# Fitting a nanobody to a DUF192 domain

A tryptophan, the only one in the target's sequence, lies in a loop at the binding site of a DUF192 domain-containing protein from Alphaproteobacteria. It shares the site with other aromatic side chains, several arginines and a helix bearing acidic residues. The binder is a nanobody of 126 residues.

Target sequence: MILHTASGVHRIDIEVAESDQEKAYGLMFRRSLGDDQGMLFPYPTAHEITMWMRNTFIPLDMIFIRADGIVHRVETDTEPHSERIIGSQGDVTGVLEMKAGSARRLGIKPGDRVEHSHFKAAAKR

Starting nanobody: QVQLQESGGGLVAAGGSLRLSCAASGNTSSILAYGWYRQAPGKERELVASINFKGRTDYADSVKGRFTISRDNAKNTVYLAMASLKPEDTAVYYCAAVVLVSSSHDTPKLVVEDYWGQGTQVTVSS

The two are predicted to dock like this:
């Protein structure tokens, strides 16, 4: 997966949570993630997506991505073990989860572009 | 629904070994992961080991290298092999299962529930 931010172009090694079981398990019980590692949660249709931190031991940054690969919203420093529902606050087709601090380190903001085969190319100019 | 029954606890001398078992029954095909937790007197319950439906394992630092979680899917049983036991490992050990529960009336939101066994006492004498 490639992220285009104001700070540059960043390559992220992702695991993909394709099935319902993989999405429900997510990053539960993980003790660590590498700096340029993450998990992508792809959805076939754009809708409001909700996430939580149940059974999740490490704090995360959650990056909500629209169907055209544009970052819609970033939730930073999620609280481990929290059952608080974290919504995309709009229609998205993917969520990228990275360890907390990744969004600040990479300069990830709403409007940034994500390249991955799940997203339609938004860079038509 | 999932029911969990632990066994294999007991009294053991420091440096000894024990193997805990957790037999799962009910809707076991929806189990995403098993966890072994422990609770010592006056302390909060802590996760010591977990194994997911893909076989990924995770361990607390305090038990890493001494404890091994494994499962036998044919028997719906998860094990905790405990070696080099210390008095600090004295606790009630609980098996837990994380279960995917689908809702028939909801949006595409996934529902997950945790199920717990009754616990088995492990006592490590000095």
């Amino acid at each position: 997966m490639i992220l285009h931010t104001a700070s540059g172009v960043h390559r992220i090694d992702i695991e993909v949570a394709e099935s319902d079981q993989e999405k429900a398990y997510g990053l539960m019980f993980r003790r660590s993630l590498g700096d340029d590692q993450g998990m992508l949660f792809p959805y076939p249709t754009a809708h409001e997506i909700t996430m939580w931190m149940r059974n999740t031991f490490i704090p995360l940054d959650m990056i909500f991505i629209r169907a055209d690969g544009i970052v819609h919203r970033v939730e930073t420093d999620t609280e481990p073990h929290s059952e608080r529902i974290i919504g995309s606050q709009g229609d998205v087709t993917g969520v990228l989860e990275m360890k907390a601090g990744s969004a600040r380190r990479l300069g990830i903001k709403p409007g940034d572009r994500v390249e991955h085969s799940h997203f339609k190319a938004a860079a038509k100019r | 629904q999932v029911q969990l029954q632990e066994s294999g606890g007991g009294l053991v001398a420091a440096g000894g070994s024990l193997r805990l078992s957790c037999a799962a029954s009910g809707n076991t095909s929806s189990i995403l992961a098993y966890g072994w937790y422990r609770q010592a007197p006056g302390k909060e319950r802590e996760l010591v080991a977990s194994i997911n439906f893909k076989g990924r394992t995770d361990y607390a630092d305090s038990v890493k290298g001494r404890f091994t979680i494994s499962r036998d899917n044919a028997k719906n049983t998860v094990y905790l092999a405990m070696a080099s036991l210390k008095p600090e490992d004295t606790a009630v050990y609980y098996c837990a299962a994380v279960v995917l529960v689908s809702s028939s009336h909801d949006t595409p939101k996934l529902v997950v529930e945790d199920y717990w066994g009754q616990g088995t006492q492990v006592t490590v004498s000095s």

Every structure and every effect on binding described here comes from computation, not experiment. Residues are numbered sequentially along each chain, without an antibody numbering scheme. Each candidate is made from the baseline, the best design so far, and all replacements are in the binder.

At the start, CDR1 and part of CDR2 lie against the target's helix at Q21, E22, A24 and Y25. Residues from all three CDRs and the framework gather around target F29, while CDR3 also reaches the helix and target W52, R54 and N55.

## The target's arginines and their neighbours

The first candidate combines D58E in CDR2 with K109L and V111I in CDR3. D58 rests against target F29, K109 grazes target T50, and V111 has no steady partner. Due to these replacements, the predicted interaction is reinforced, and all three enter the baseline. E58 keeps target F29, reaches target R30 and R31, and forms a salt bridge with R30, although binder L47 loses a backbone hydrogen bond to target R31. Glutamate's extra methylene plausibly brings the charge within range, but its contribution is not isolated.

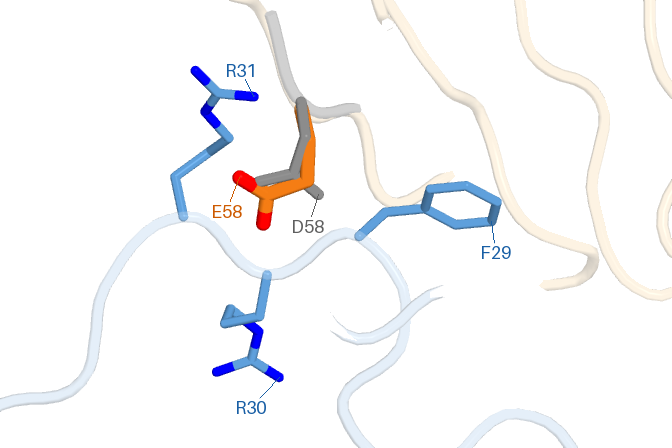
D58E beside target F29, R30 and R31, with the old side chain gray, the new one orange and target residues blue. In every panel, a dashed line is a polar contact in that particular model; the discussion ignores those that don't recur across predictions.

Next come V112T and E113Y in CDR3. V112 makes a backbone hydrogen bond to target R54, which E113 only brushes. Carrying this pair, the binder forms a modelled interaction stronger than the baseline's, and both are kept. Their contacts are unchanged, while binder V98 gains target M28 and binder A33 loses target F29. These shifts do not clearly explain the gain.

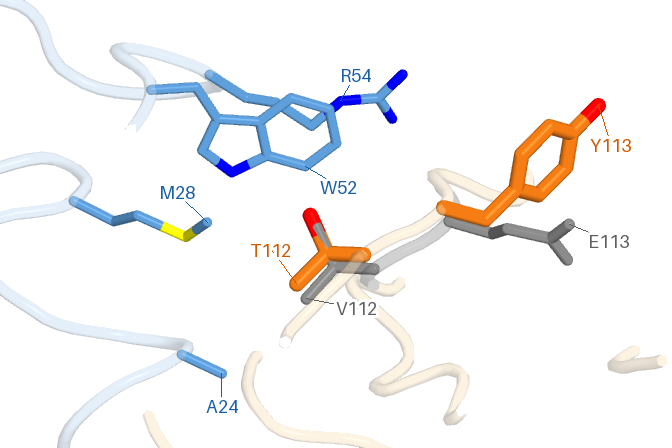
V112T and E113Y with target A24, M28, W52 and R54.

H105S, I111L and D114N also lie in CDR3. H105 has no lasting contact, I111 now leans on target W52, and D114 hydrogen-bonds to target N55. The predicted direction for binding is downward, so the baseline stands. L111 and N114 preserve the old contacts. Removing a negative charge near target R54 may matter, though the contacts reveal no cause.

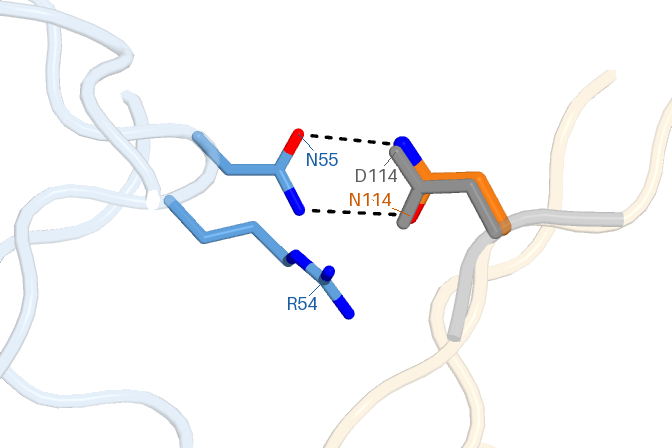
D114N with target R54 and N55.

L32I in CDR1 is paired with T112M. L32 sits against target Q21 and A24, and T112 holds the backbone bond to target R54. When binding is computed for this variant, the result is a large loss, and it is discarded. I32 adds target Y25, and M112 spreads over target A24, M28 and W52. However, binder V98 loses target M28, and binder L110 loses target D20 and K23. The longer methionine may displace neighbours that already fit.

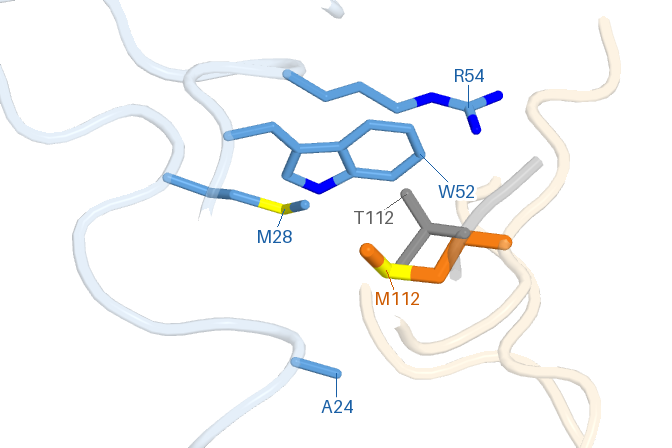
T112M with target A24, M28, W52 and R54.

## CDR3 along the target's T50 loop

T107G and P108G replace two CDR3 residues that have no steady hold on the target. For this variant, we'd expect binding to be stronger than the baseline's, and both glycines are carried forward. G107 makes a main-chain-to-main-chain hydrogen bond with target T50, G108 skims that residue, and binder S104 gains a backbone bond to target D20. Glycine allows backbone angles that threonine and proline resist, which probably lets the loop settle against the target.

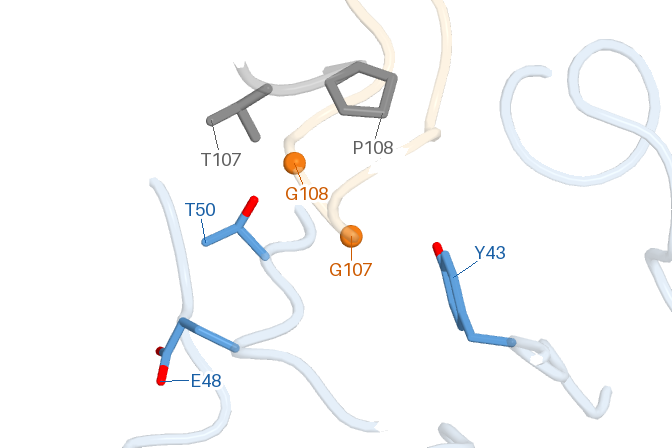
T107G and P108G with target Y43, E48 and T50, the old binder laid onto the new pose.

The next candidate joins Y59P in CDR2 to G108D and T112V. Y59 and G108 lightly touch target R31 and T50 respectively, and T112 has its backbone bond to target R54. Judged against the baseline, the trio confers diminished predicted binding and is dropped. V112 touches target R54 without that bond, binder V98 loses target M28, and binder L109 loses target I85. Valine supported the bond in the starting design, so the other replacements may share responsibility.

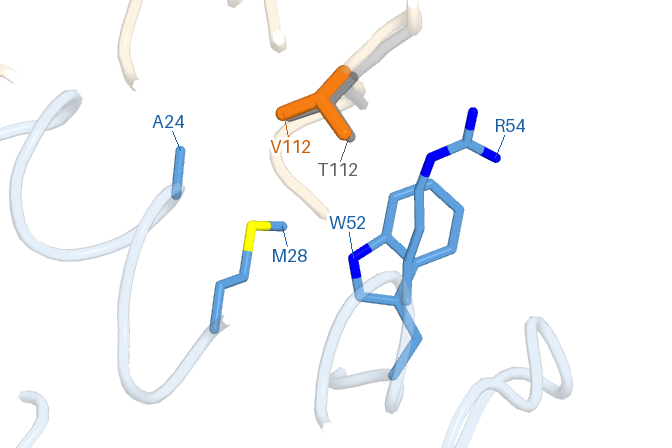
T112V with target A24, M28, W52 and R54.

## The target's helix and the F29 patch

L32A, F53V and G107D alter all three CDRs. L32 covers target Q21 and A24, F53 covers target Q21 and E22, and G107 bonds to the backbone of target T50. Due to these replacements, the modelled interaction is undermined, and none is kept. A32 and V53 both exchange their partners for target Y25, while D107 merely skims target H47 through T50. Both reduced coverage of the helix and the missing backbone bond are likely costs.

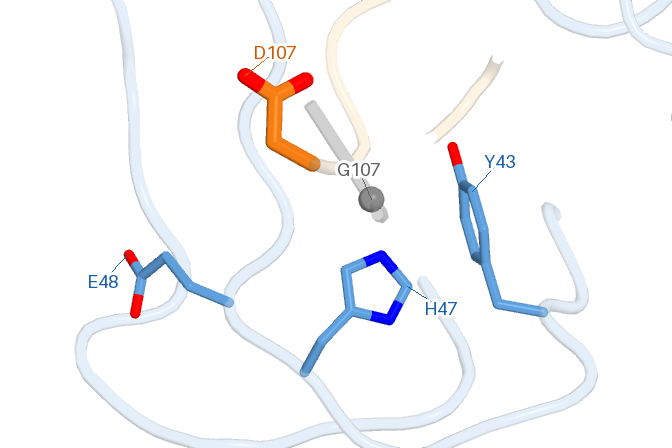
G107D with target Y43, H47 and E48.

L32A is next combined with T112Y, replacing the leucine on target Q21 and A24 and the threonine bonded to target R54. With this pair, the binder's predicted interaction is much weaker than that of the baseline, which stays. A32 has only faint contact with target Q21 and Y25. Y112 keeps the backbone bond, adds another hydrogen bond to target R54 and presses on target M28 and W52. Either these additions cannot repay the lost leucine, or the ring itself crowds the site.

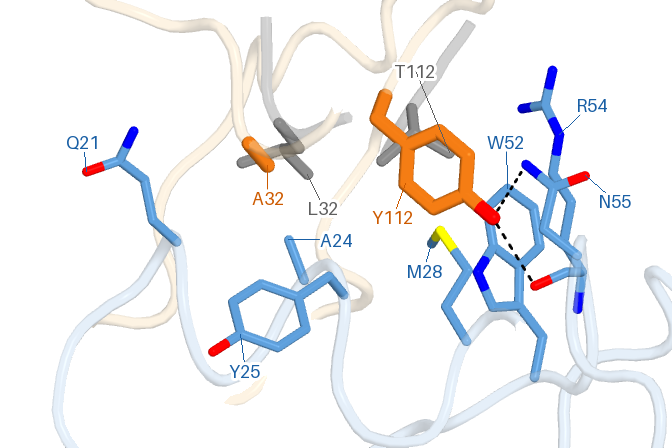
T112Y and L32A with target Q21, A24, Y25, M28, W52, R54 and N55.

Another candidate carries A33F in CDR1, K54R in CDR2 and S103H in CDR3. A33 meets target Y25, K54 forms a salt bridge with target E22, and S103 grazes target D20. Predicted binding moves sharply downward, and the candidate is set aside. F33 adds target F29, binder R54 keeps the bridge, and H103 hydrogen-bonds to target D20. Yet binder E58 loses its bridge to target R30, and binder V98 leaves target M28. The bulky phenylalanine may wedge this region apart.

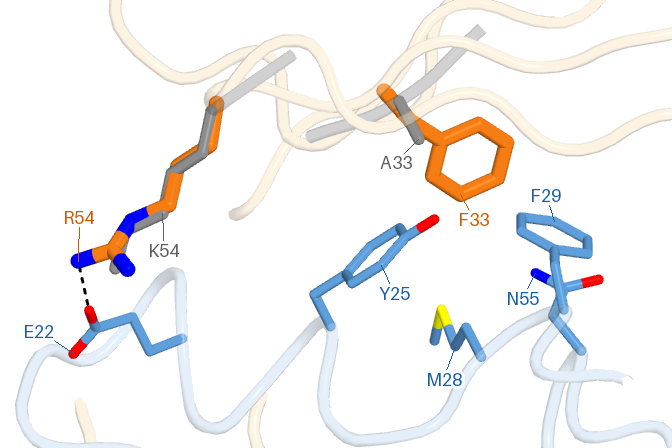
A33F and K54R with target E22, Y25, M28, F29 and N55.

L32A now accompanies D114E, altering the contact with target Q21 and A24 and the hydrogen-bond partner of target N55. The computed result for binding is a large loss relative to the baseline, so neither is retained. E114 still bonds to target N55, whereas A32 scarcely reaches the helix. Lost nonpolar packing is the visible suspect, but the longer acid may also fit poorly.

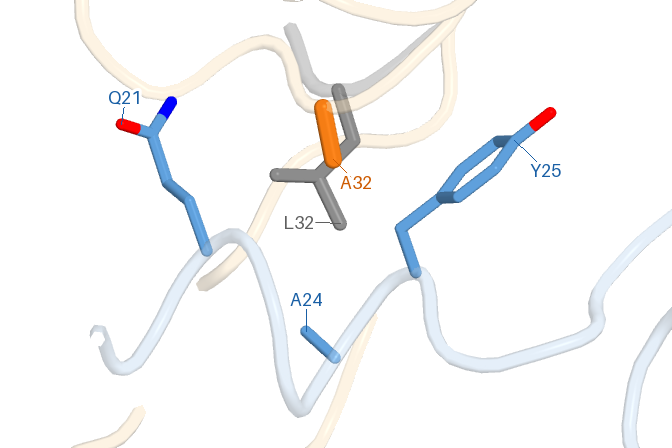
L32A with target Q21, A24 and Y25.

V98L and Y113Q sit toward opposite ends of CDR3. V98 nestles against target M28 and F29, and Y113 brushes target R54. We'd expect this variant to bind more weakly than the baseline, and it goes no further. L98 trades both partners for target Y25, Q113 stays peripheral, and binder S104 and D114 lose hydrogen bonds to target D20 and N55 respectively. Compact valine seems to suit this nonpolar patch better than the longer leucine.

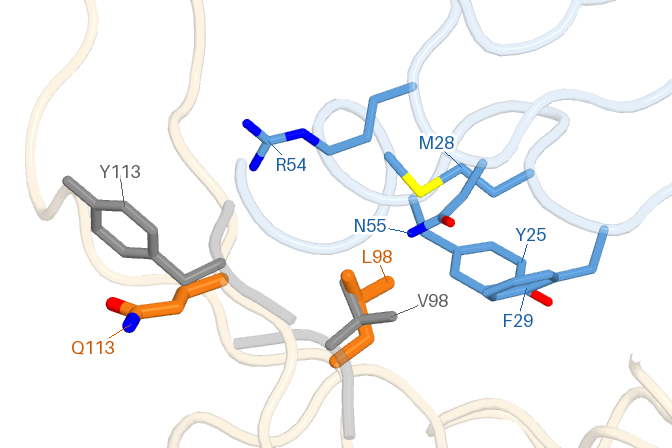
V98L and Y113Q with target Y25, M28, F29, R54 and N55.

## CDR3 between target D20 and W52

S104N, H105S and D114N are tried together. S104 hydrogen-bonds to target D20, H105 has no steady partner, and D114 bonds to target N55. Against the baseline, these replacements confer diminished modelled binding and are left behind. N114 keeps its bond and S105 stays free, but N104 only grazes target D20. Serine's short hydroxyl may suit that carboxylate better than an amide, although the other two replacements have already appeared together in a losing candidate.

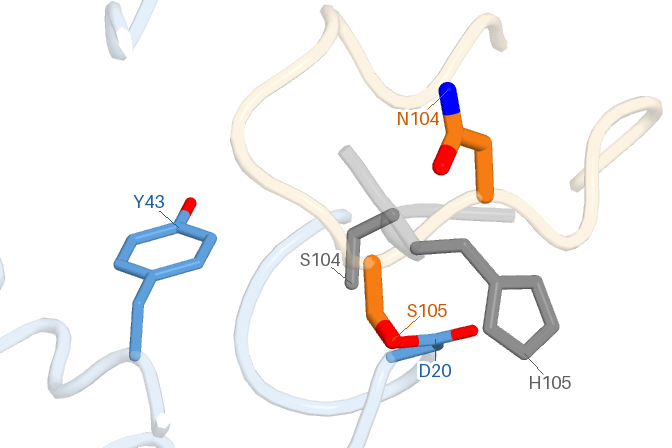
S104N and H105S with target D20 and Y43.

L110M and Y113D replace a leucine lying across target D20, K23 and A24 and a tyrosine at the edge of target R54. With these replacements, the predicted interaction is essentially undisturbed, and the baseline is retained. M110 covers the same residues, as a nonpolar chain of similar size might. D113 forms a salt bridge with target R54, and binder S103 gains a bond to target D20 as binder S104 loses one. The new bridge may be worth little, or be offset elsewhere.

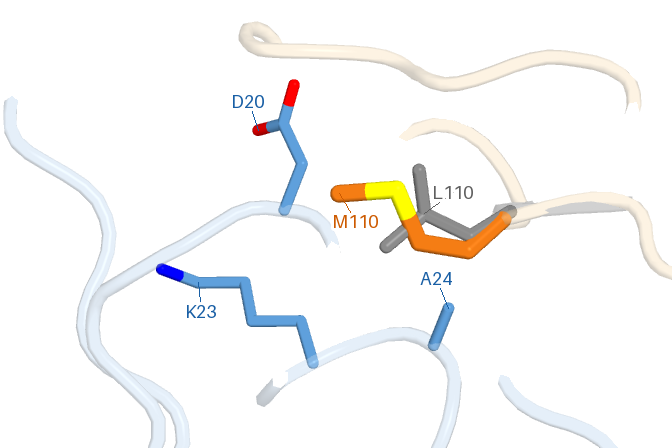
L110M with target D20, K23 and A24.

I111K and Y113K put lysines where I111 leans on target W52 and Y113 skims target R54. Carrying both, the binder forms a computed interaction that about matches the baseline's, and they are not adopted. K111 still lies against the tryptophan, probably through its methylene chain, and K113 remains marginal. Position 113 appears to tolerate either charge.

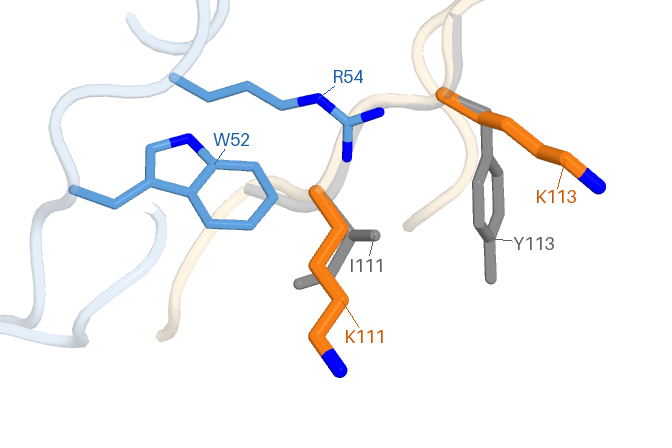
I111K and Y113K with target W52 and R54.

## CDR2 and the polar contacts of CDR3

N52H in CDR2 comes with D114N. Binder N52 rests on target Y25, and D114 bonds to target N55. The direction of predicted binding is steeply downward, and the pair is rejected. Both new residues keep the old partners, so the contacts leave the loss unexplained. Other candidates containing D114N lose less, which suggests that histidine fits poorly against the tyrosine.

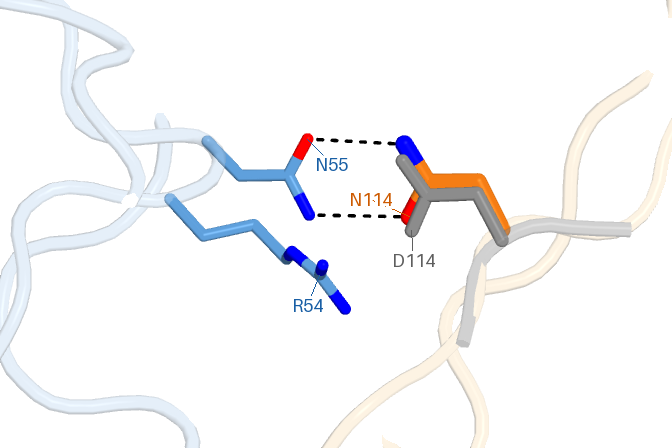
D114N beside target R54 and N55.

D106G and D114I remove two CDR3 acids, the first grazing target H47 and E48 and the second bonded to target N55. Modelling this variant's binding gives a large loss relative to the baseline, which remains in place. G106 stays peripheral, I114 loses the hydrogen bond, and binder S104 loses its backbone bond to target D20. Isoleucine offers the target's amide no polar partner, a likely part of the cost.

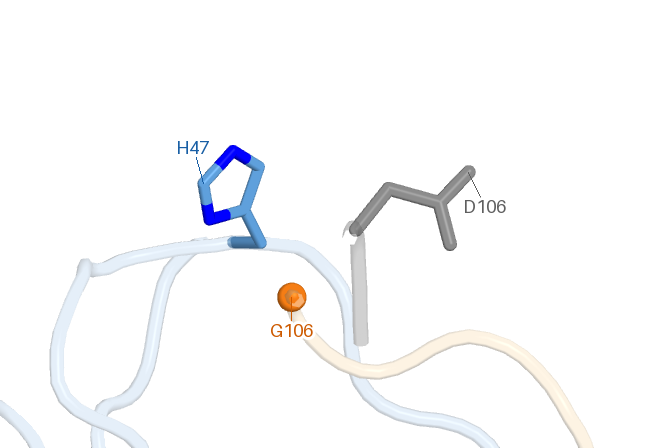
D106G with target H47.

K54Q and Y59W both lie in CDR2, where K54 forms the salt bridge to target E22 and Y59 brushes target R31. For this variant, we'd expect binding on par with the baseline's, so the baseline is unchanged. Q54 hydrogen-bonds to target E22, and W59 makes a backbone bond to target R31. A neutral donor may suffice at position 54, unless the second replacement masks a loss.

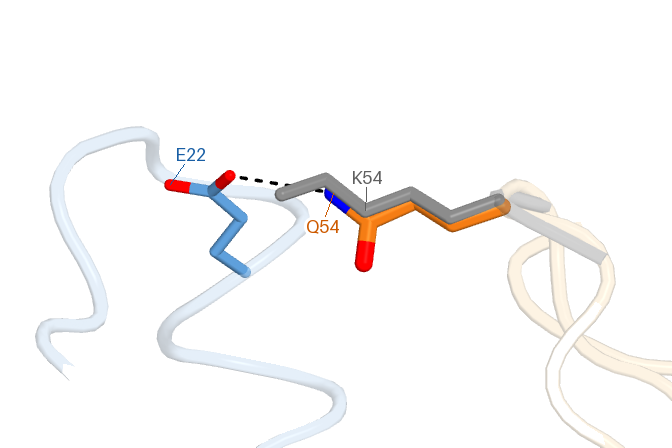
K54Q with target E22.

F53H and D106W replace the CDR2 ring lying on target Q21 and E22 and the CDR3 acid near target H47 and E48. Judged against the baseline, they confer diminished predicted binding and are not kept. H53 retains only target Q21. W106 gains a backbone bond to target H47, while binder S104 loses its own to target D20. The smaller, more polar histidine may cover the helix less well, and the tryptophan may shift CDR3.

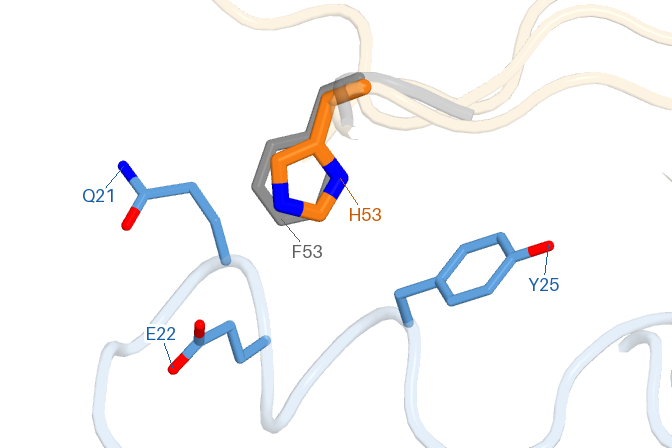
F53H with target Q21, E22 and Y25.

## The whole interface

The best design carries D58E, T107G, P108G, K109L, V111I, V112T and E113Y. It is predicted to bind far better than the starting nanobody, and its interface is modelled with confidence.

Final sequence: QVQLQESGGGLVAAGGSLRLSCAASGNTSSILAYGWYRQAPGKERELVASINFKGRTEYADSVKGRFTISRDNAKNTVYLAMASLKPEDTAVYYCAAVVLVSSSHDGGLLITYDYWGQGTQVTVSS

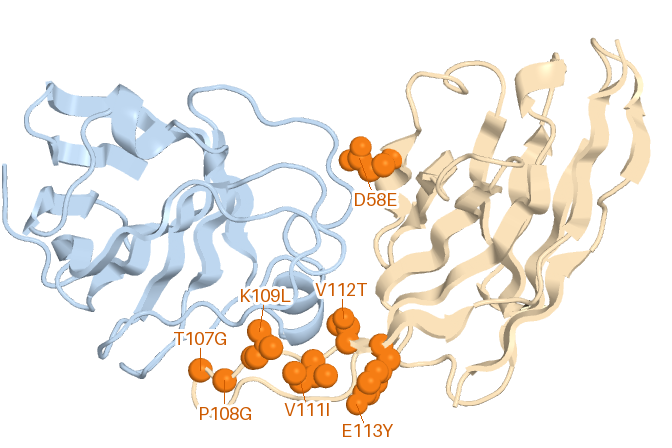
The final complex, with the target pale blue, the binder pale orange and side chains that differ from the start as orange spheres.

Because every candidate combines replacements, the preferences of single positions are inferences. Against the target's helix, the predictions favor nonpolar cover from binder L32, F53, L100 and L110, with methionine tolerated at 110 and the small A33 and N52 beside target Y25. Binder V98 suits target M28 and F29, with L47 and S50 also meeting that phenylalanine. Binder L109 and I111 supply aliphatic surface for target W52.

Among polar contacts, the predictions favor glutamate at binder position 58 for target R30, a hydrogen-bond donor at 54 for target E22, serine at 104 for target D20 and aspartate at 114 for target N55. They also favor glycines at 107 and 108, where the backbone meets target T50, and a compact threonine at 112 beside target R54. They disfavor shrinking binder L32 or F53, adding bulk at 33, 52, 98 or 112, and replacing D114 or either glycine, even when the replacement brings new contacts of its own.